Client: The target is an ANTAR domain-containing protein from Streptomyces.

Target sequence: MLSKNRGDGAGKEFSHALGSHASVERATGVLHAVHGMSPAAGFEVLREVAQHTGLTLHSVAESVMAWALGGPLPEMVDQELNAAVRRRMPGDGTQQPG

Starting minibinder: SEEEEEVRELFRRALEIKRRTAEELARNPAISAEEGLDRFLRKLEELRRRNPRISERMVNFIFGVGVVYIFLPRRNQ

The two are predicted to dock like this:
């Protein structure tokens, strides 16, 4: 299972068990279950986190999935995720005319 | 409408798969969380194979929802 130097290190041992390429849709499901976000809003949260952390969208989604399975969420991702969710869920404040 | 009925039926089938997977895990405590998720995913993929109207996106979204409901908040809900 060692890498073959195809120039990206993609053949990694982690993406194997959960499927390969669907992480973004799976992570939006996690956000829906945890925060009640629509699929579109969840996608925008993931995209914003990727933008702010410099990670790819895929990498952010994989981090969310690993966290949902009991692993740690990297601190940068955790902070940016919470901020992005907060921006889209106004809590009990009515800062906008509704 | 006919489309609304189909979507609702597919959703019911996916919920049944989630329920069955949760029952298997409860019945067999030796099954690891990782294996339980793999069984859940395989059942969803089989449903998609039998029902060409179910998209891969829908399956993956439902998988993410199921991960949370099966593993993350079960103890305190």
């Amino acid at each position: 299972m060692l890498s073959k130097n195809r120039g990206d290190g993609a053949g990694k041992e982690f993406s194997h068990a959960l499927g390969s390429h669907a992480s973004v849709e799976r992570a939006t499901g996690v956000l829906h279950a945890v925060h009640g976000m629509s699929p579109a809003a969840g996608f925008e949260v993931l995209r914003e986190v990727a933008q702010h952390t410099g990670l790819t969208l895929h990498s952010v989604a994989e981090s969310v999935m690993a966290w949902a399975l009991g692993g740690p969420l990297p601190e940068m991702v955790d902070q940016e995720l919470n901020a992005a969710v907060r921006r889209r869920m106004p809590g009990d404040g009515t800062q906008q005319p509704g | 409408s006919e489309e609304e009925e189909e979507v609702r039926e597919l959703f019911r089938r996916a919920l049944e798969i989630k329920r069955r997977t949760a029952e298997e895990l409860a019945r067999n405590p030796a099954i690891s969380a990782e294996e339980g998720l793999d069984r859940f995913l395989r059942k969803l993929e089989e449903l998609r194979r039998r029902n060409p109207r179910i998209s891969e996106r829908m399956v993956n979204f439902i998988f993410g929802v199921g991960v949370v409901y099966i593993f993350l908040p079960r103890r305190n809900q």

Consultant: All structures and outcomes here are computed, and none has been checked by experiment.

Client: What does V68L do to the binder?

Consultant: Predicted binding is weaker. Val68, on helix 3, sits against the target's Val30, Ala33 and Val34. Leucine keeps only Val30 of these and reaches Ala68. The pose shifts: binder Val65 gains the target's His32, but binder Leu37, Tyr69 and Leu72 lose their partners. The longer side chain probably fits this patch poorly.

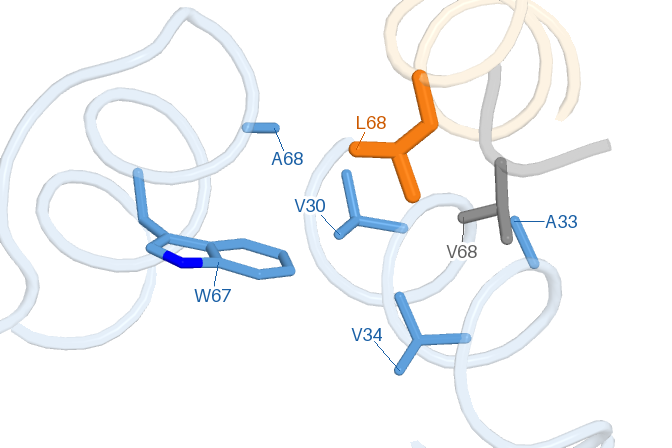
V68L near target Val30, Ala33, Val34 and Ala68, with the old side chain gray, the new one orange and target residues blue. Only one of the repeated predictions is pictured each time, with dashes for its possible hydrogen bonds; the text goes by what most predictions agree on, which may be fewer bonds.

Client: What about N60M with L72I?

Consultant: The calculation disfavors the pair and cannot place the binder reliably. In the parent, Asn60 touches the target's Ala22 and hydrogen-bonds to its Arg26, while Leu72 rests on its Trp67. Methionine cannot replace that polar amide, but either mutation could be responsible.

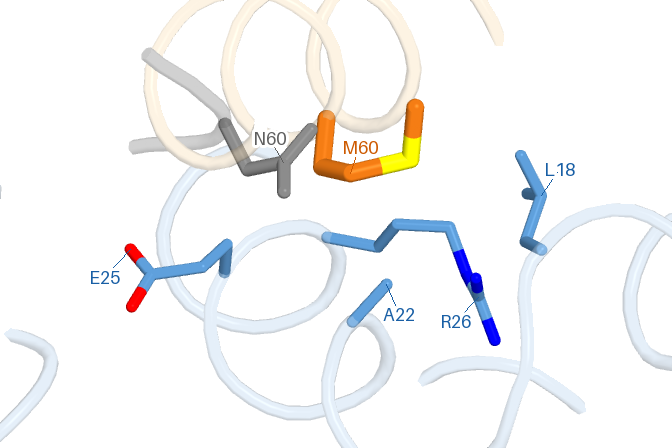
N60M beside target Ala22, Glu25 and Arg26.

Client: And F63M, G64T and L72W?

Consultant: This variant underperforms badly in silico, with no dependable binding pose. Binder Phe63 normally lies against the target's Arg26 and Met65, and Gly64 just grazes its Arg26, Gly29 and Val30. Threonine may crowd that spot, and tryptophan may be too bulky at 72, though the effects cannot be separated.

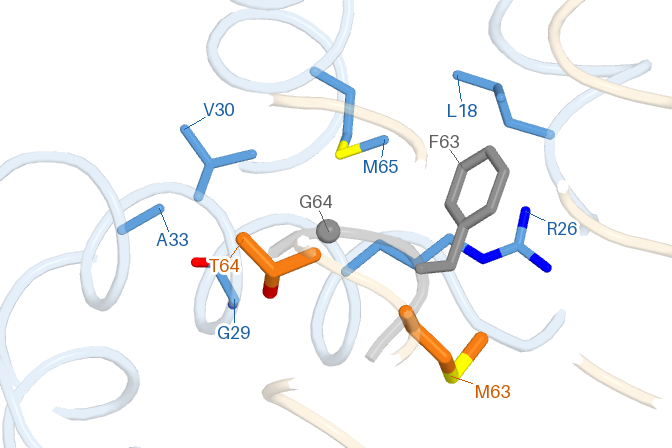
G64T and F63M near target Arg26, Gly29, Val30 and Met65.

Client: How does L41E fare?

Consultant: Predicted binding is essentially unchanged. On helix 2, the binder trades a hydrophobic contact with the target's Leu18 for a salt bridge with its Arg26. The two may be of similar value, or neither may matter much. The starting design remains the parent.

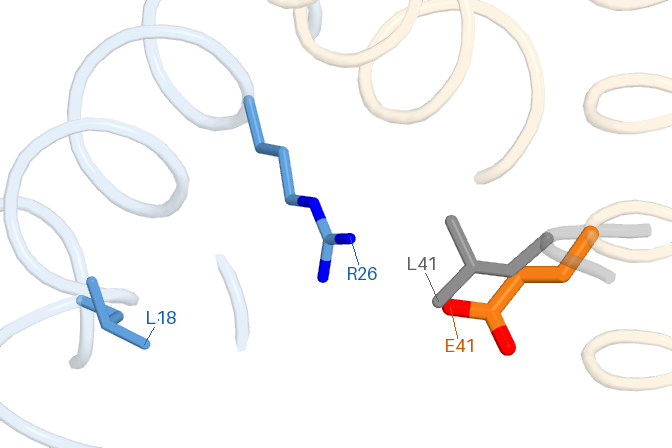
L41E with target Leu18 and Arg26.

Client: What happens with V65A and V67A?

Consultant: Together they weaken predicted binding. Alanine at binder position 65 still meets the target's Gly29. At 67, however, valine nestles against the target's Met65, Ala68 and Leu69, which alanine hardly reaches. That lost hydrophobic packing is the likelier cause.

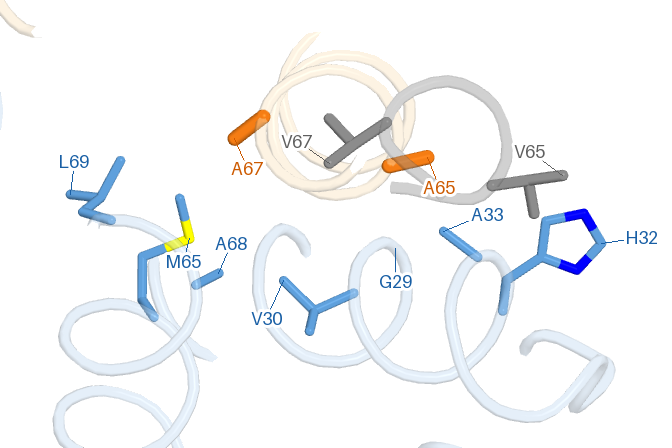
V65A and V67A near target Gly29, Met65, Ala68 and Leu69.

Client: Suppose we combine N60Y, F63Y and V65E.

Consultant: That is strongly disfavored by the calculation, and the pose becomes uncertain. The binder loses the Asn60 amide that bonds to target Arg26, adds a hydroxyl to the ring at 63, and puts a charge where Val65 meets target Gly29. Burying that charge could be costly, although no mutation is isolated.

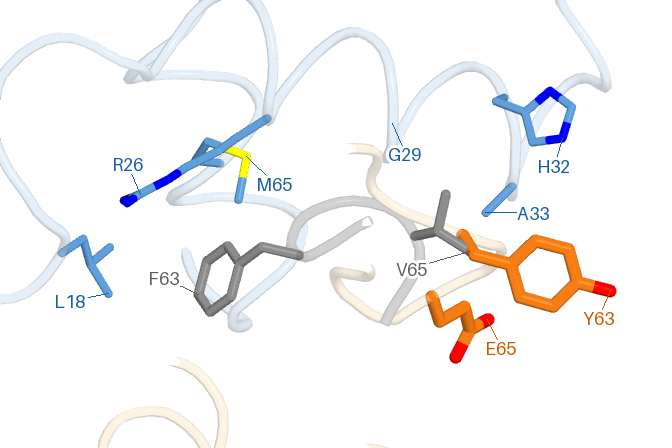
V65E and F63Y laid onto the parent's pose, near target Arg26, Gly29 and Met65.

Client: And R57N, N60Y and V65P?

Consultant: Predicted binding is much weaker, and no trustworthy pose emerges. Binder Arg57 forms a salt bridge with the target's Glu25, which neutral asparagine cannot do. Asn60 is again replaced, and proline at 65 probably distorts helix 3. Any of these might contribute.

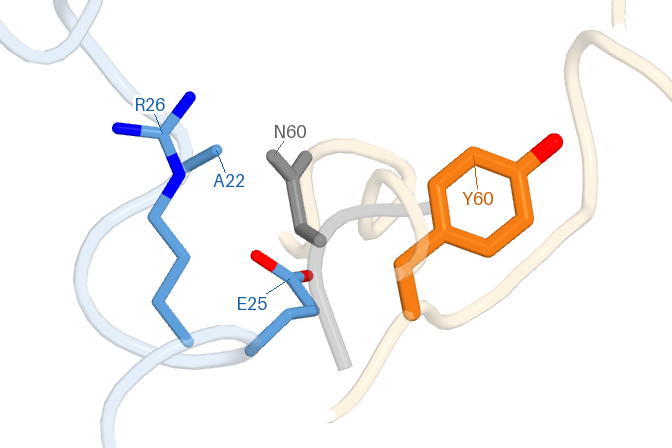
N60Y laid onto the parent's pose, beside target Ala22, Glu25 and Arg26.

Client: What does L72F do?

Consultant: It performs about like the parent in silico and is not kept. Phenylalanine retains leucine's contact with the target's Trp67 and adds its Val34 and Ala68. There seems to be room for a ring, but the extra contacts bring no clear gain.

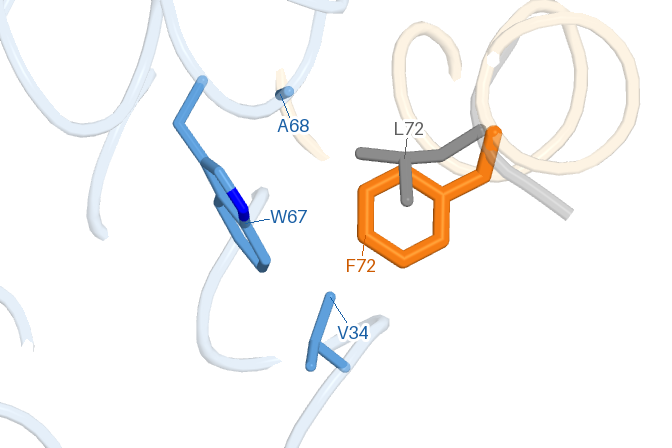
L72F with target Val34, Trp67 and Ala68.

Client: How about L37N with F63V?

Consultant: This pair underperforms in silico. Binder Leu37 leans on the target's Leu69, whereas asparagine finds no lasting partner. Valine at 63 keeps the target's Arg26 but loses its Met65. Both mutations remove hydrophobic contact, which plausibly explains the drop.

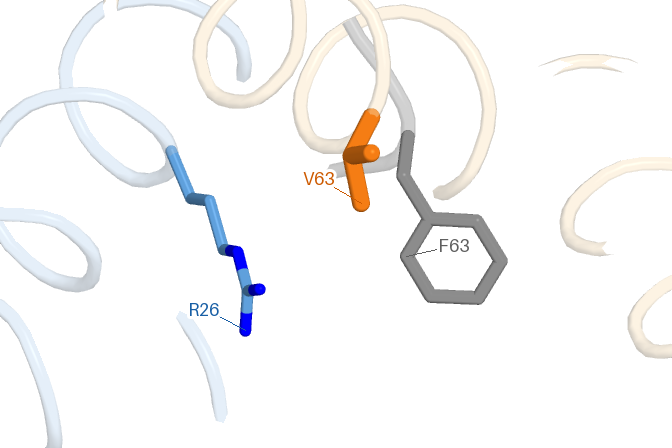
F63V beside target Arg26, with the parent laid onto the new pose.

Client: And L41G?

Consultant: The calculation is largely indifferent, so the parent stays. Glycine gives up the target's Leu18 and only brushes its Ala17. As with glutamate, the result suggests that the Leu18 contact is dispensable.

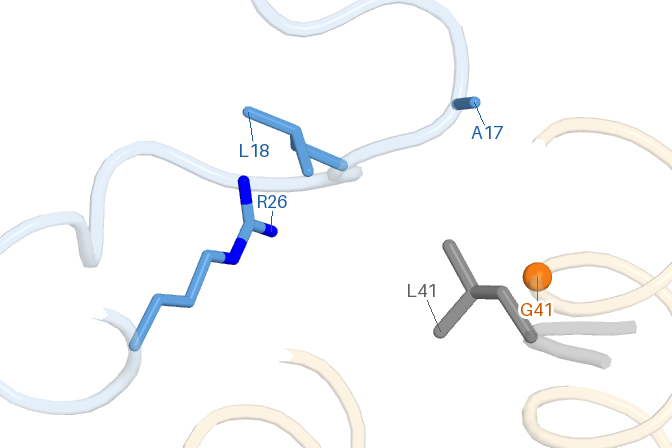
L41G near target Ala17, Leu18 and Arg26.

Client: What about E34M and L41F?

Consultant: Predicted binding weakens. Binder position 34 has no steady contact either way. Phe41 leaves the target's Leu18 and skims its Arg26, while binder Tyr69 loses the target's Ala33. Since losing Leu18 is tolerated elsewhere, the ring's bulk or the change at 34 may be the problem.

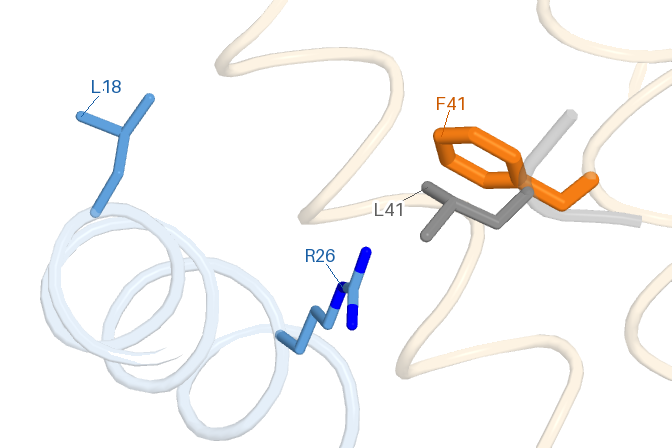
L41F with target Leu18 and Arg26.

Client: How do N60K, F61Y and F63L do?

Consultant: The calculation disfavors them heavily and settles on no reliable pose. Binder Phe61 lies against the target's Thr28, Gly29, His32 and Pro39, where a hydroxyl may not fit. Lys60 would bring positive charge near target Arg26, and Leu63 removes an aromatic ring. Their individual costs are unknown.

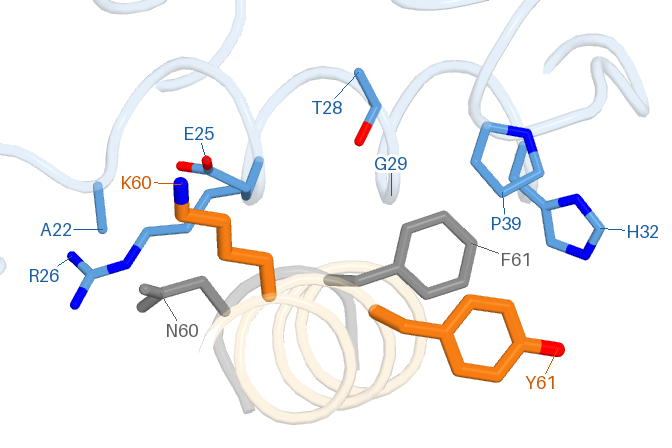
F61Y and N60K laid onto the parent's pose, near target Arg26, Thr28, Gly29, His32 and Pro39.

Client: What do A33T and V59Y do?

Consultant: This variant outperforms the parent in silico and replaces it. On binder helix 2, Thr33 reaches the target's Leu69, which alanine did not steadily touch. Position 59 has no lasting contact before or after, and binder Tyr69 loses the target's Ala33. The new contact may help, but Tyr59 could also act indirectly.

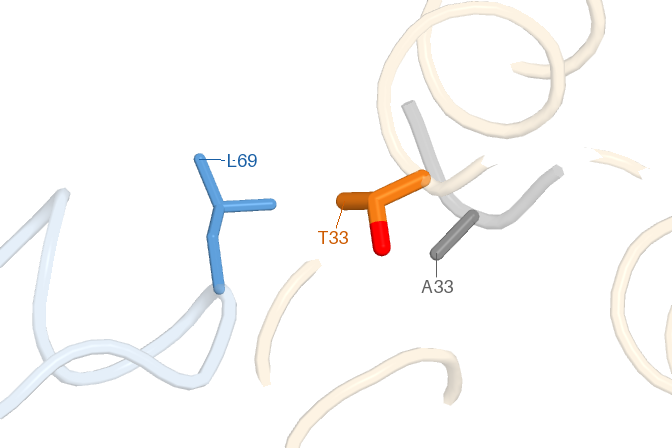
A33T beside target Leu69.

Client: And N28D with K43R?

Consultant: Predicted binding is stronger, so both carry forward. Neither binder position, 28 in a loop or 43 in helix 2, holds a target contact before or after. The contacts do not explain the gain.

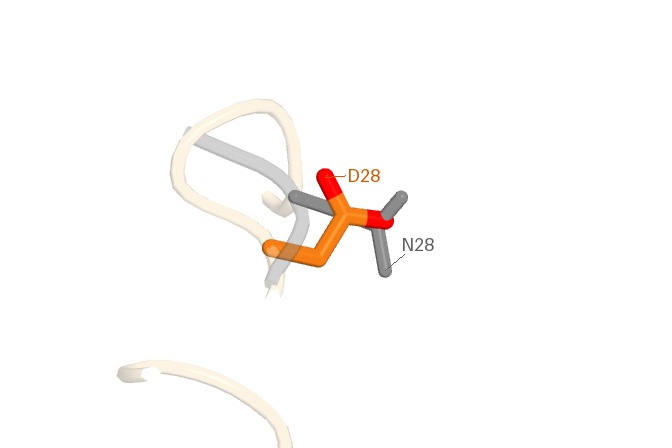
N28D, with no target residue close enough to draw.

Client: What does L41E do on this parent?

Consultant: Here the calculation favors it, and it is kept. Binder Leu41 has no steady target contact in this parent, and neither does glutamate, so the earlier salt bridge cannot be credited. A charged residue may suit an exposed position, but that is conjecture.

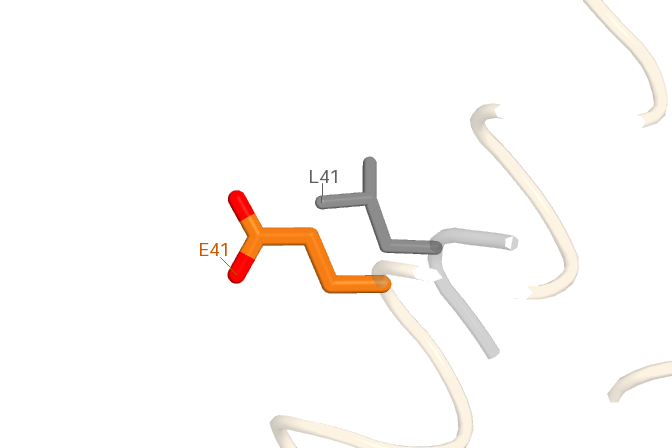
L41E, with no target residue near enough to show.

Client: What about L10F, K18A and E56D?

Consultant: Predicted binding strengthens, making this variant the parent. Binder positions 10 and 18, on helix 1, make no stable target contact, and Asp56 grazes the target's Glu25 just as Glu56 does. The contacts offer no explanation, and no single mutation can take the credit.

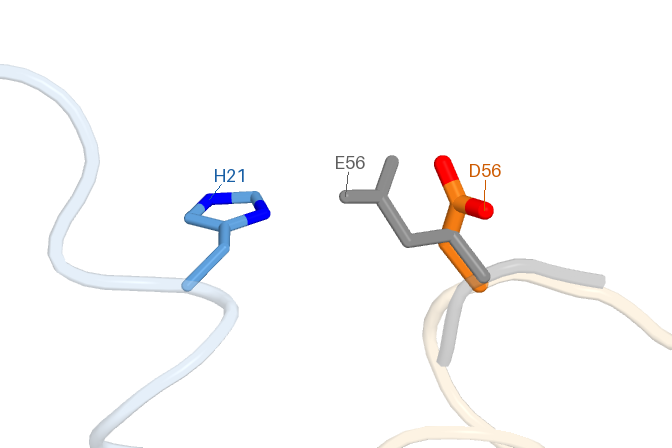
E56D near target His21.

Client: Which design is best overall?

Consultant: That last variant, with far stronger predicted binding than the start and a confidently modelled interface. It carries L10F, K18A, N28D, A33T, L41E, K43R, E56D and V59Y.

Final sequence: SEEEEEVREFFRRALEIARRTAEELARDPAISTEEGLDRFERRLEELRRRNPRISDRMYNFIFGVGVVYIFLPRRNQ

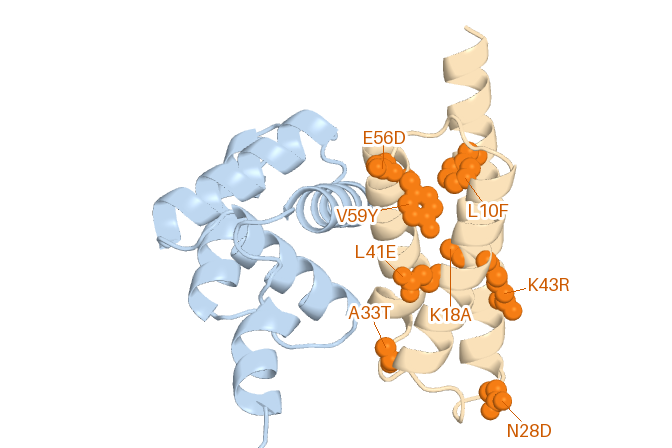
The final complex, with the target pale blue, the binder pale orange and side chains that differ from the start as orange spheres.

Client: So what does this target want from a binder?

Consultant: The predictions favor keeping the binding face of helix 3. At its polar end, binder Arg57 lies against the target's Glu25, and Asn60 hydrogen-bonds to Glu25 and Arg26. Aromatic Phe61 covers the target's Thr28, Gly29, His32 and Pro39, while Phe63 meets its Arg26.

Further along, they favor compact side chains: binder Gly64, Val65 against target Gly29, Val67 against target Ala68 and Leu69, and Val68 against target Val30, Ala33 and Val34. Binder Leu37 and Phe71 add hydrophobic contact with target Leu69. Leucine or phenylalanine at 72 suits target Trp67, whose backbone also hydrogen-bonds to binder Arg75.

They disfavor leucine at 68 and combinations that replace Asn60 or Phe63, shrink the valines, or put charge or proline at 65, though individual blame there is uncertain. The predicted gains come from outside this core, mostly at positions without steady target contact, so those are worth varying while the core stays intact.